# Substitutions in a minibinder against a DUF4920 protein

The target was a DUF4920 domain-containing protein from Alteromonadales. Its binding site spanned one face of a helix, several strands and a neighbouring loop, mixing nonpolar patches with positively charged side chains.

Target sequence: MPILNKNKRVLGALLTFASLSMSGVSHAETLHFGEALTHQPPVAVSAILASPEAYLDKTVTIEGTVVGVCSMRGCWADIASDARFQKLRLKVQDGDMVFPMHAKGRKAIATGKLYAVHLSQAQTQRYLAALAKRNGEDFDPKTVTEGMAIYQVEPVAVDILD

Starting design, a helical minibinder of 80 residues: NPEAERLLEEAFAAVDEGRLYRAVDRLLEIAPHVPNGPIKREIREIAFDIYEFVLLEGFSEENKEVIRQQIRRIRELLKQ

Computed backbone of the complex, before any changes:
């Protein structure tokens, strides 16, 4: 699910003045959720999304800028891909982690299992129609002929850095 | 705008009836009645976030209250 304008805004905000705070509060403290991270090298989000079946049900480590956090329960955080207009969601079950709103704009490293949420054709049609309405775009539901998968990571370890 | 307010009230009623997809359908139709600008964009975001929440988290009494809280955010935006 692309977040076109947010990626540009987040990147610009990270380059300005927060890093210059002389009070030592440019957000120096790392947030730790879940287990301690292992030293697995990160896999690019774009690589996962290009061949998700190769990573399905496997533990992956990913990294990237947090470009969204769930405002309802803090139960997910969206990690920007190295490729434009892509992101991969960290989705926590049952409130095991609660991501704070100030995680947005910070770098995250997360380890967890990739899984798929499979949508029927009807669910896909409704989902894409809702997304088009969110973006203020026209959408012809007759173009949807099949279901789709949404890929997410259920994390066991997340560090929010700065 | 009376049409936006009617859609909002229908969304609340649909949540109370457990008709969460109906509630979301009403919420997604609010933005066309709002002037262009940041309020309209935020309403679109909230409505979609509610839809995605219903799709992925399902139906429960706990989830209804979370959804009602987000609909109240839309109500406050419409007052601006």
């Amino acid at each position: 699910m692309p977040i076109l304008n947010k990626n540009k805004r987040v990147l610009g905000a990270l380059l300005t003045f927060a890093s210059l705070s002389m009070s030592g509060v440019s957000h120096a403290e790392t947030l730790h959720f879940g287990e301690a991270l292992t030293h697995q090298p990160p896999v690019a989000v774009s690589a996962i999304l290009a061949s998700p079946e190769a990573y399905l049900d496997k533990t992956v480590t990913i990294e990237g800028t947090v470009v969204g956090v769930c405002s309802m329960r803090g139960c997910w955080a969206d990690i920007a891909s190295d490729a434009r207009f892509q992101k991969l969601r960290l989705k926590v079950q049952d409130g095991d982690m609660v991501f704070p709103m100030h995680a947005k704009g910070r770098k995250a490293i997360a380890t967890g299992k990739l899984y798929a949420v499979h949508l029927s054709q009807a669910q896909t049609q409704r989902y894409l129609a809702a997304l088009a309405k969110r973006n203020g775009e026209d959408f012809d539901p007759k173009t949807v002929t099949e279901g789709m998968a949404i890929y997410q990571v259920e994390p066991v370890a997340v560090d929010i850095l700065d | 705008n009376p049409e936006a307010e009617r859609l909002l009230e229908e969304a609340f009623a649909a949540v109370d009836e457990g008709r969460l997809y109906r509630a979301v359908d009403r919420l997604l139709e609010i933005a066309p009645h709002v002037p262009n600008g940041p309020i309209k964009r935020e309403i679109r975001e909230i409505a979609f976030d509610i839809y995605e929440f219903v799709l992925l988290e399902g139906f429960s009494e706990e989830n209804k209250e979370v959804i009602r809280q987000q609909i109240r955010r839309i109500r406050e935006l419409l007052k601006q």

The target helix presented R126, Y127, A130, L131, K133 and R134. The strands contributed W76, R89, K91, V117, L119, I150 and Q152, and the loop included C70, S71, M72 and R73. The binder met this surface mainly with helix 3, flanked by helices 2 and 4.

All structures and binding outcomes here were computed, not measured. Each candidate was made from, and compared with, the best design up to that point, called the parent.

## 1. L28I and E29R

For the L28I/E29R candidate, predicted binding strength fell sharply. On binder helix 2, L28 had rested against target A130 and K133, whereas isoleucine reached only K133. Binder E29 had formed a salt bridge with that lysine, and arginine, with the opposite charge to glutamate, found no stable partner. Either loss could have contributed.

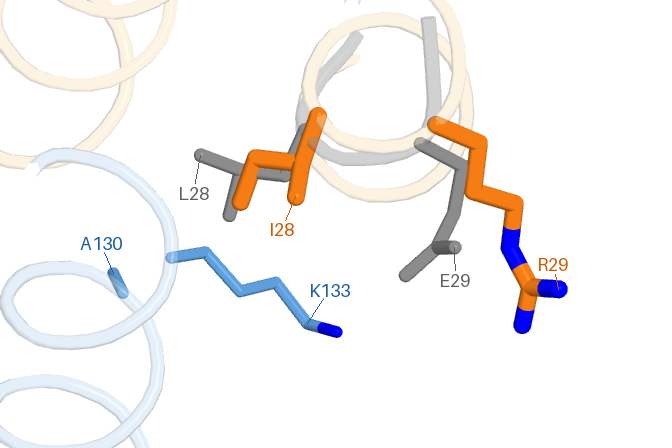
L28I and E29R near target A130 and K133, with old side chains in gray, new ones in orange and target residues in blue. Throughout, dashed lines are the polar contacts of just the one model drawn; the text counts only contacts that most of the models share.

## 2. D25S and E57F

According to the prediction, D25S with E57F made the binder much worse at holding the target. In the parent, D25 on helix 2 paired with target R126, and E57 on helix 3 with target R73 and K91. The candidate could not be placed reliably, perhaps because both acidic partners for these basic residues were gone.

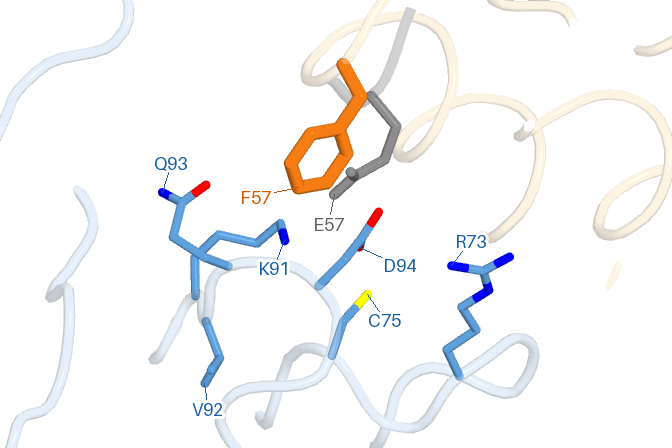
E57F with target R73, K91 and D94.

## 3. F53Q and L55T

Introduced together, F53Q and L55T were a large setback for modelled binding. Binder F53 had lain against target M72 and R73, but glutamine made no lasting contact. Threonine only grazed target L119 and Y127, which L55 had covered. Both substitutions made helix 3 more polar, probably sacrificing buried nonpolar surface.

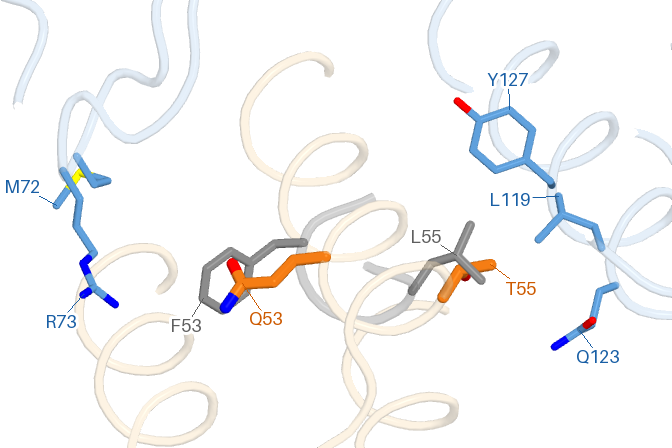
F53Q and L55T with target M72, R73, L119 and Y127.

## 4. F48S and E52G

The computed grip of the F48S/E52G candidate loosened greatly, and its position on the target was uncertain. Binder F48 had nestled among target Y127, A130, L131 and R134, a space serine is too small to fill. Glycine removed the E52 salt bridge to target R89 and hydrogen bond to Y127, and may also have destabilized helix 3.

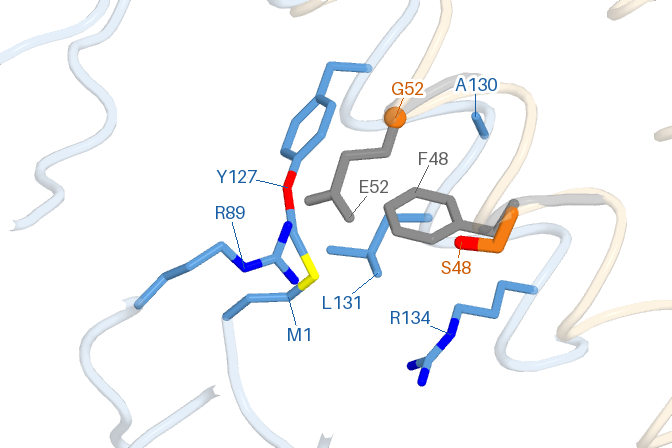
F48S and E52G laid onto the parent's pose, with target R89, Y127, A130, L131 and R134.

## 5. R44Y and E57Y

With R44Y and E57Y introduced, binding was expected to weaken severely. Binder R44 had leaned on target R134, while E57 bridged target R73 and K91. No dependable complex emerged. As in candidate 2, a neutral ring had replaced the charge at position 57, though again alongside another substitution.

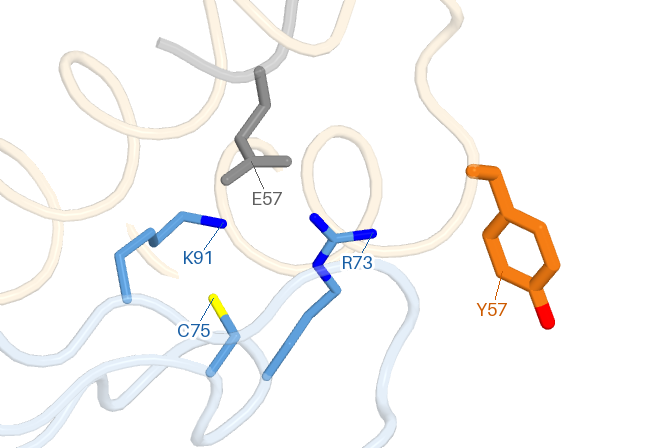
E57Y laid onto the parent's pose, with target R73, C75 and K91.

## 6. Y21F and N63D

With Y21F and N63D in place, the binder plausibly bound about as well as before, by the prediction. On helix 2, F21 settled against target R126, which tyrosine had only brushed. On helix 4, D63 turned a glancing contact with target R73 into a salt bridge, while binder V66 lost touch with that arginine. The new contacts brought no clear benefit, and the starting design remained the parent.

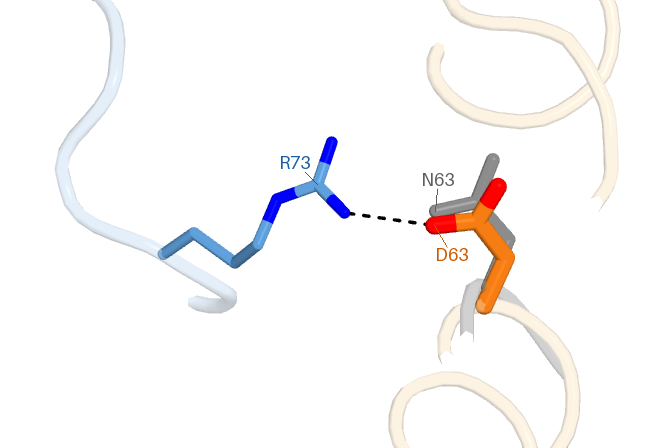
N63D beside target R73.

## 7. D49E

For the D49E candidate, predicted binding strength grew. Aspartate on binder helix 3 had scarcely reached target M72. Glutamate lay against target C70, S71, M72 and W76, and hydrogen-bonded to the S71 side chain and the backbone of S71 and M72. Elsewhere, binder E45 gained packing against target R134, and binder E52 lost its hydrogen bond to target Y127.

Because this lone substitution preserved the charge, the gain probably came from reach: one more methylene let the carboxylate meet the loop's hydrogen-bond donors. This candidate became the parent.

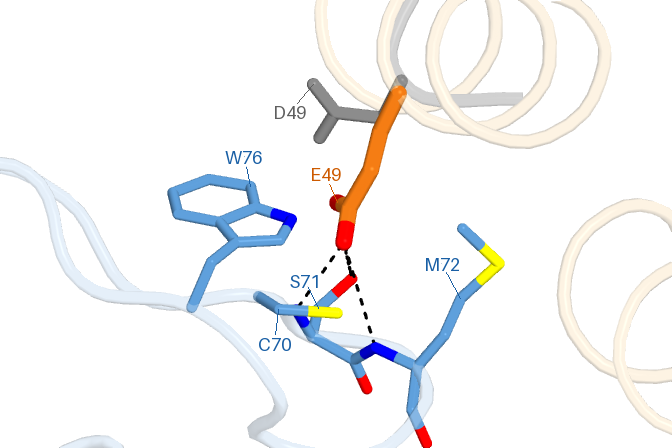
D49E with target C70, S71, M72 and W76.

## 8. L28F and L56Y

According to the prediction, L28F with L56Y made the binder better at holding the target. Binder F28 kept the contacts with target A130 and K133 using a broader side chain. L56 in this parent only skimmed target V117 and Q152, whereas tyrosine packed against V117 and hydrogen-bonded to Q152.

Either ring may have filled its space better than leucine. The salt bridge from binder E29 to target K133 disappeared, suggesting it was dispensable. Both substitutions were carried forward.

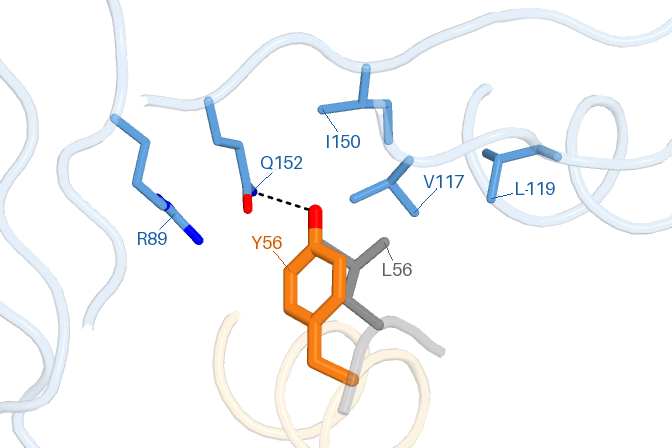
L56Y with target V117, L119, I150 and Q152.

## 9. F48L and E57W

Introduced into the new parent, F48L and E57W were a major setback for computed binding, leaving no trustworthy arrangement of the two chains. Leucine stayed nonpolar but offered less surface than F48 to the target helix. Tryptophan could not replace the salt bridges to target R73 and K91. Binder E57 had also sat near the like charge of target D94, but any relief from removing it was evidently outweighed.

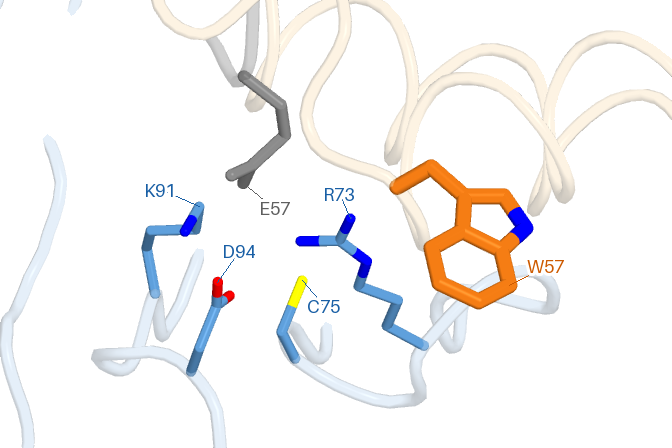
E57W laid onto the parent's pose, with target R73, K91 and D94.

## 10. I30L and E45Q

The modelled grip of the I30L/E45Q candidate neither tightened nor loosened appreciably. Binder position 30 made no persistent target contact with either side chain. Binder E45 had packed and paired with target R134, while glutamine hardly met it, so this salt bridge seemed to contribute little. Neither substitution was kept.

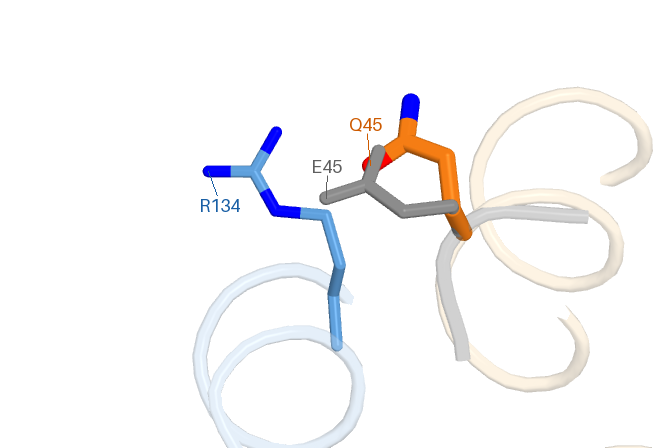
E45Q beside target R134.

## 11. E49V and E57I

With E49V and E57I introduced, binding was expected to weaken greatly, and the binder could not be positioned with confidence. Valine had no way to reproduce the hydrogen bonds from E49 to target S71, nor isoleucine the salt bridges to target R73 and K91. Both are also β-branched, a shape that tends to suit helices less well.

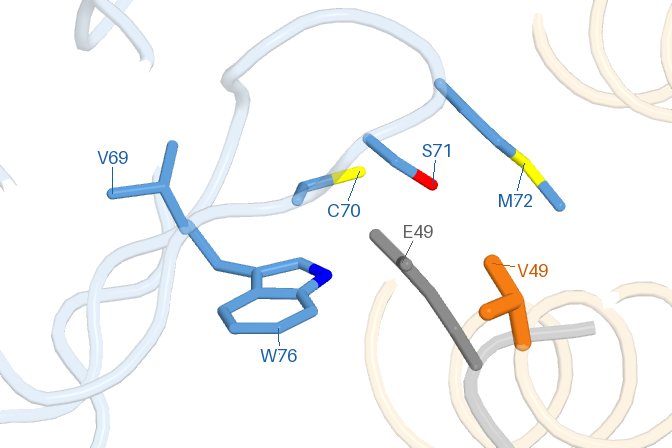
E49V with target C70, S71, M72 and W76.

## 12. F53R and V66A

With F53R and V66A in place, the binder plausibly bound far worse, as modelled. Binder F53 and V66 had both touched target M72, and F53 also met target R73. No reliable pose was available to explain the loss, but arginine would have brought like charge near target R73, and alanine would have covered less of the methionine.

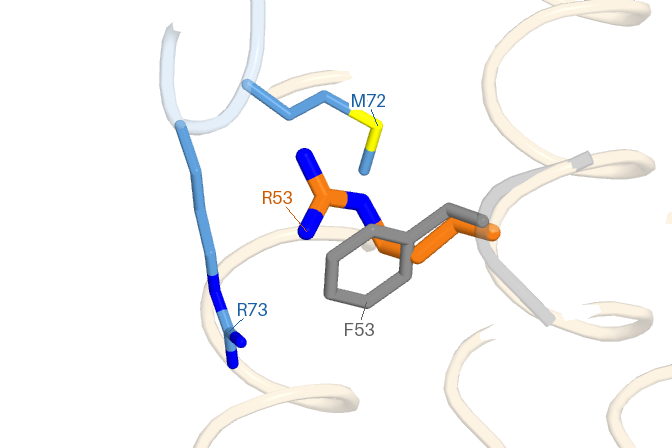
F53R laid onto the parent's pose, with target M72 and R73.

## 13. F28Y and L55K

For the F28Y/L55K candidate, predicted binding strength dropped steeply, and the new contacts could not be assigned. Binder F28 had sat on target A130 and K133, and binder L55 on target L119. Burying a lysine against that leucine was a likely cost, although the added hydroxyl at position 28 could not be ruled out.

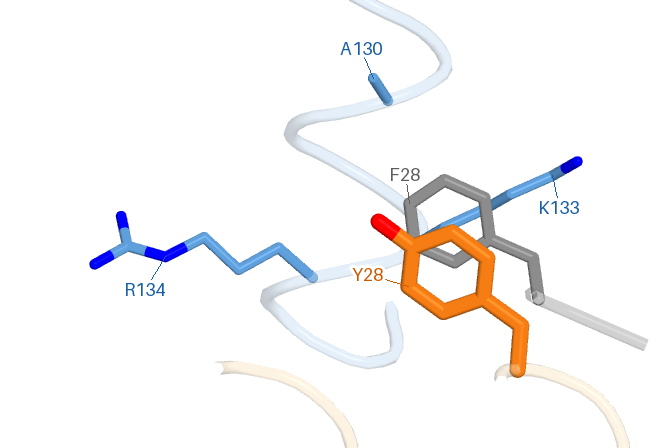
F28Y with target A130, K133 and R134.

## 14. F48D and Y51V

According to the prediction, F48D with Y51V made the binder far worse at holding the target, with no convincing bound position. Binder Y51 had lain along target R126, Y127 and A130 and hydrogen-bonded to the Y127 backbone, next to the patch covered by F48. Replacing both rings with short side chains, one charged, probably stripped away much of the packing on the target helix.

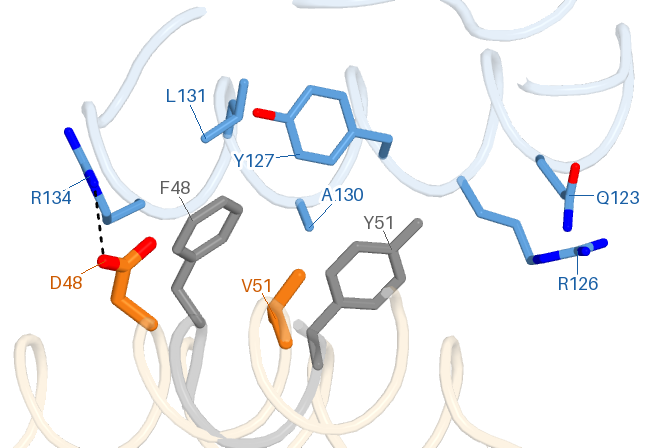
F48D and Y51V with target R126, Y127, A130, L131 and R134.

## 15. F28A and E45P

Introduced together, F28A and E45P were a large setback for predicted binding. Binder A28 still touched target K133 but no longer reached A130. P45 retained packing against target R134 without the salt bridge, and binder Y51 lost its hydrogen bond to the target backbone. Since candidate 10 had tolerated losing that salt bridge, the missing ring or distortion of helix 3 by proline seemed likelier causes.

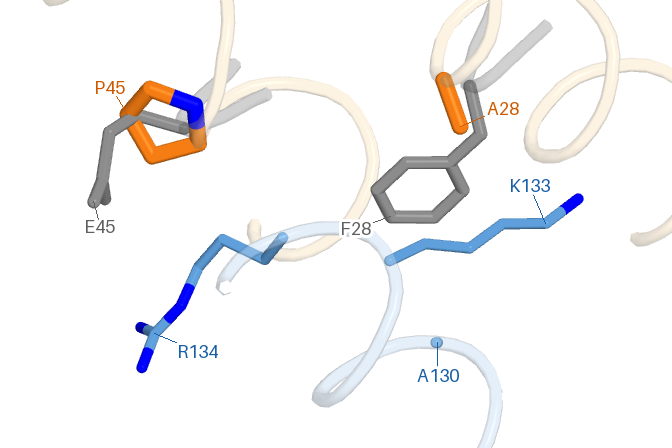
F28A and E45P with target A130, K133 and R134.

## 16. Y56F

The computed grip of the Y56F candidate stayed about the same. Without its hydroxyl, binder residue 56 lost the hydrogen bond to target Q152, but it stayed on V117 and picked up I150. Binder L55 also gained contact with target Y127, and binder E62 paired with target R73. The hydroxyl thus appeared optional, though the parent kept Y56.

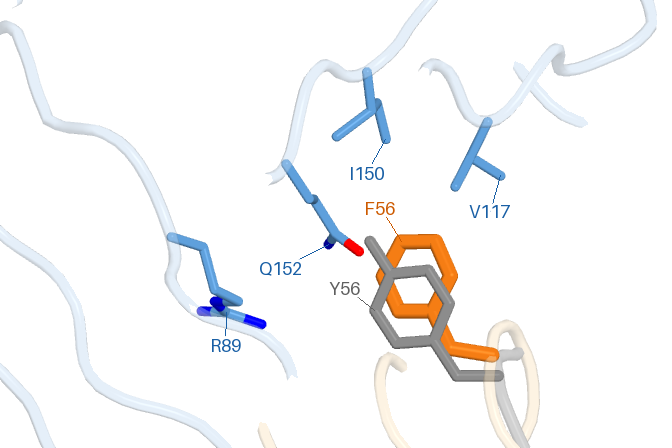
Y56F with target V117, I150 and Q152.

## 17. E42Y and F53M

With E42Y and F53M introduced, binding was expected to improve. Binder position 42 had no stable target contact before or after. M53 packed against target M72 alone, where phenylalanine had also met target R73. Binder Y56 gained contact with target I150, and the binder's own R73 lost its hydrogen bond to target S71.

Flexible methionine may have fitted the loop more easily, but the contacts did not clearly explain the gain, and neither substitution was tested alone. Both were kept.

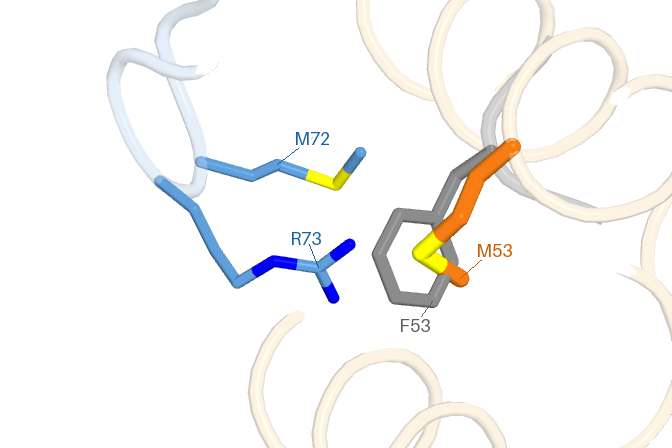
F53M with target M72 and R73.

## The final design

Candidate 17 was the best overall. It carried L28F, E42Y, D49E, F53M and L56Y, and was predicted to bind far better than the starting design, with a confidently modelled interface.

Final sequence: NPEAERLLEEAFAAVDEGRLYRAVDRLFEIAPHVPNGPIKRYIREIAFEIYEMVLYEGFSEENKEVIRQQIRRIRELLKQ

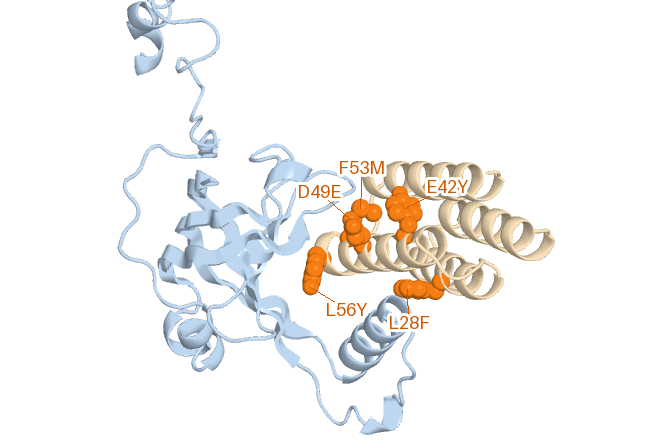
The final complex, with the target in pale blue, the binder in pale orange and side chains that differ from the start as orange spheres.

## What this target wants from a binder

Against the target helix, the predictions favored aromatic rings at binder positions 48 and 51, with phenylalanine at 28. Against the strands, they favored leucine at 55 and either tyrosine or phenylalanine at 56. Beside target M72, they favored a nonpolar residue at 53, methionine in the best design.

They also favored well-placed acids. Binder E49, long enough to hydrogen-bond with target S71, was the only gain traced to a single substitution. Binder E57 paired with target R73 and K91, and every candidate lacking it fared far worse, while binder E52 paired with target R89. Salt bridges from binder positions 29, 45 and 63 seemed to matter little.

Most substitutions came in pairs, so individual blame remained an inference. With that caution, the predictions argued against shrinking the rings at 28, 48 and 51, placing polar or charged side chains at 53 and 55, removing the acids at 49, 52 and 57, and putting proline or glycine into helix 3.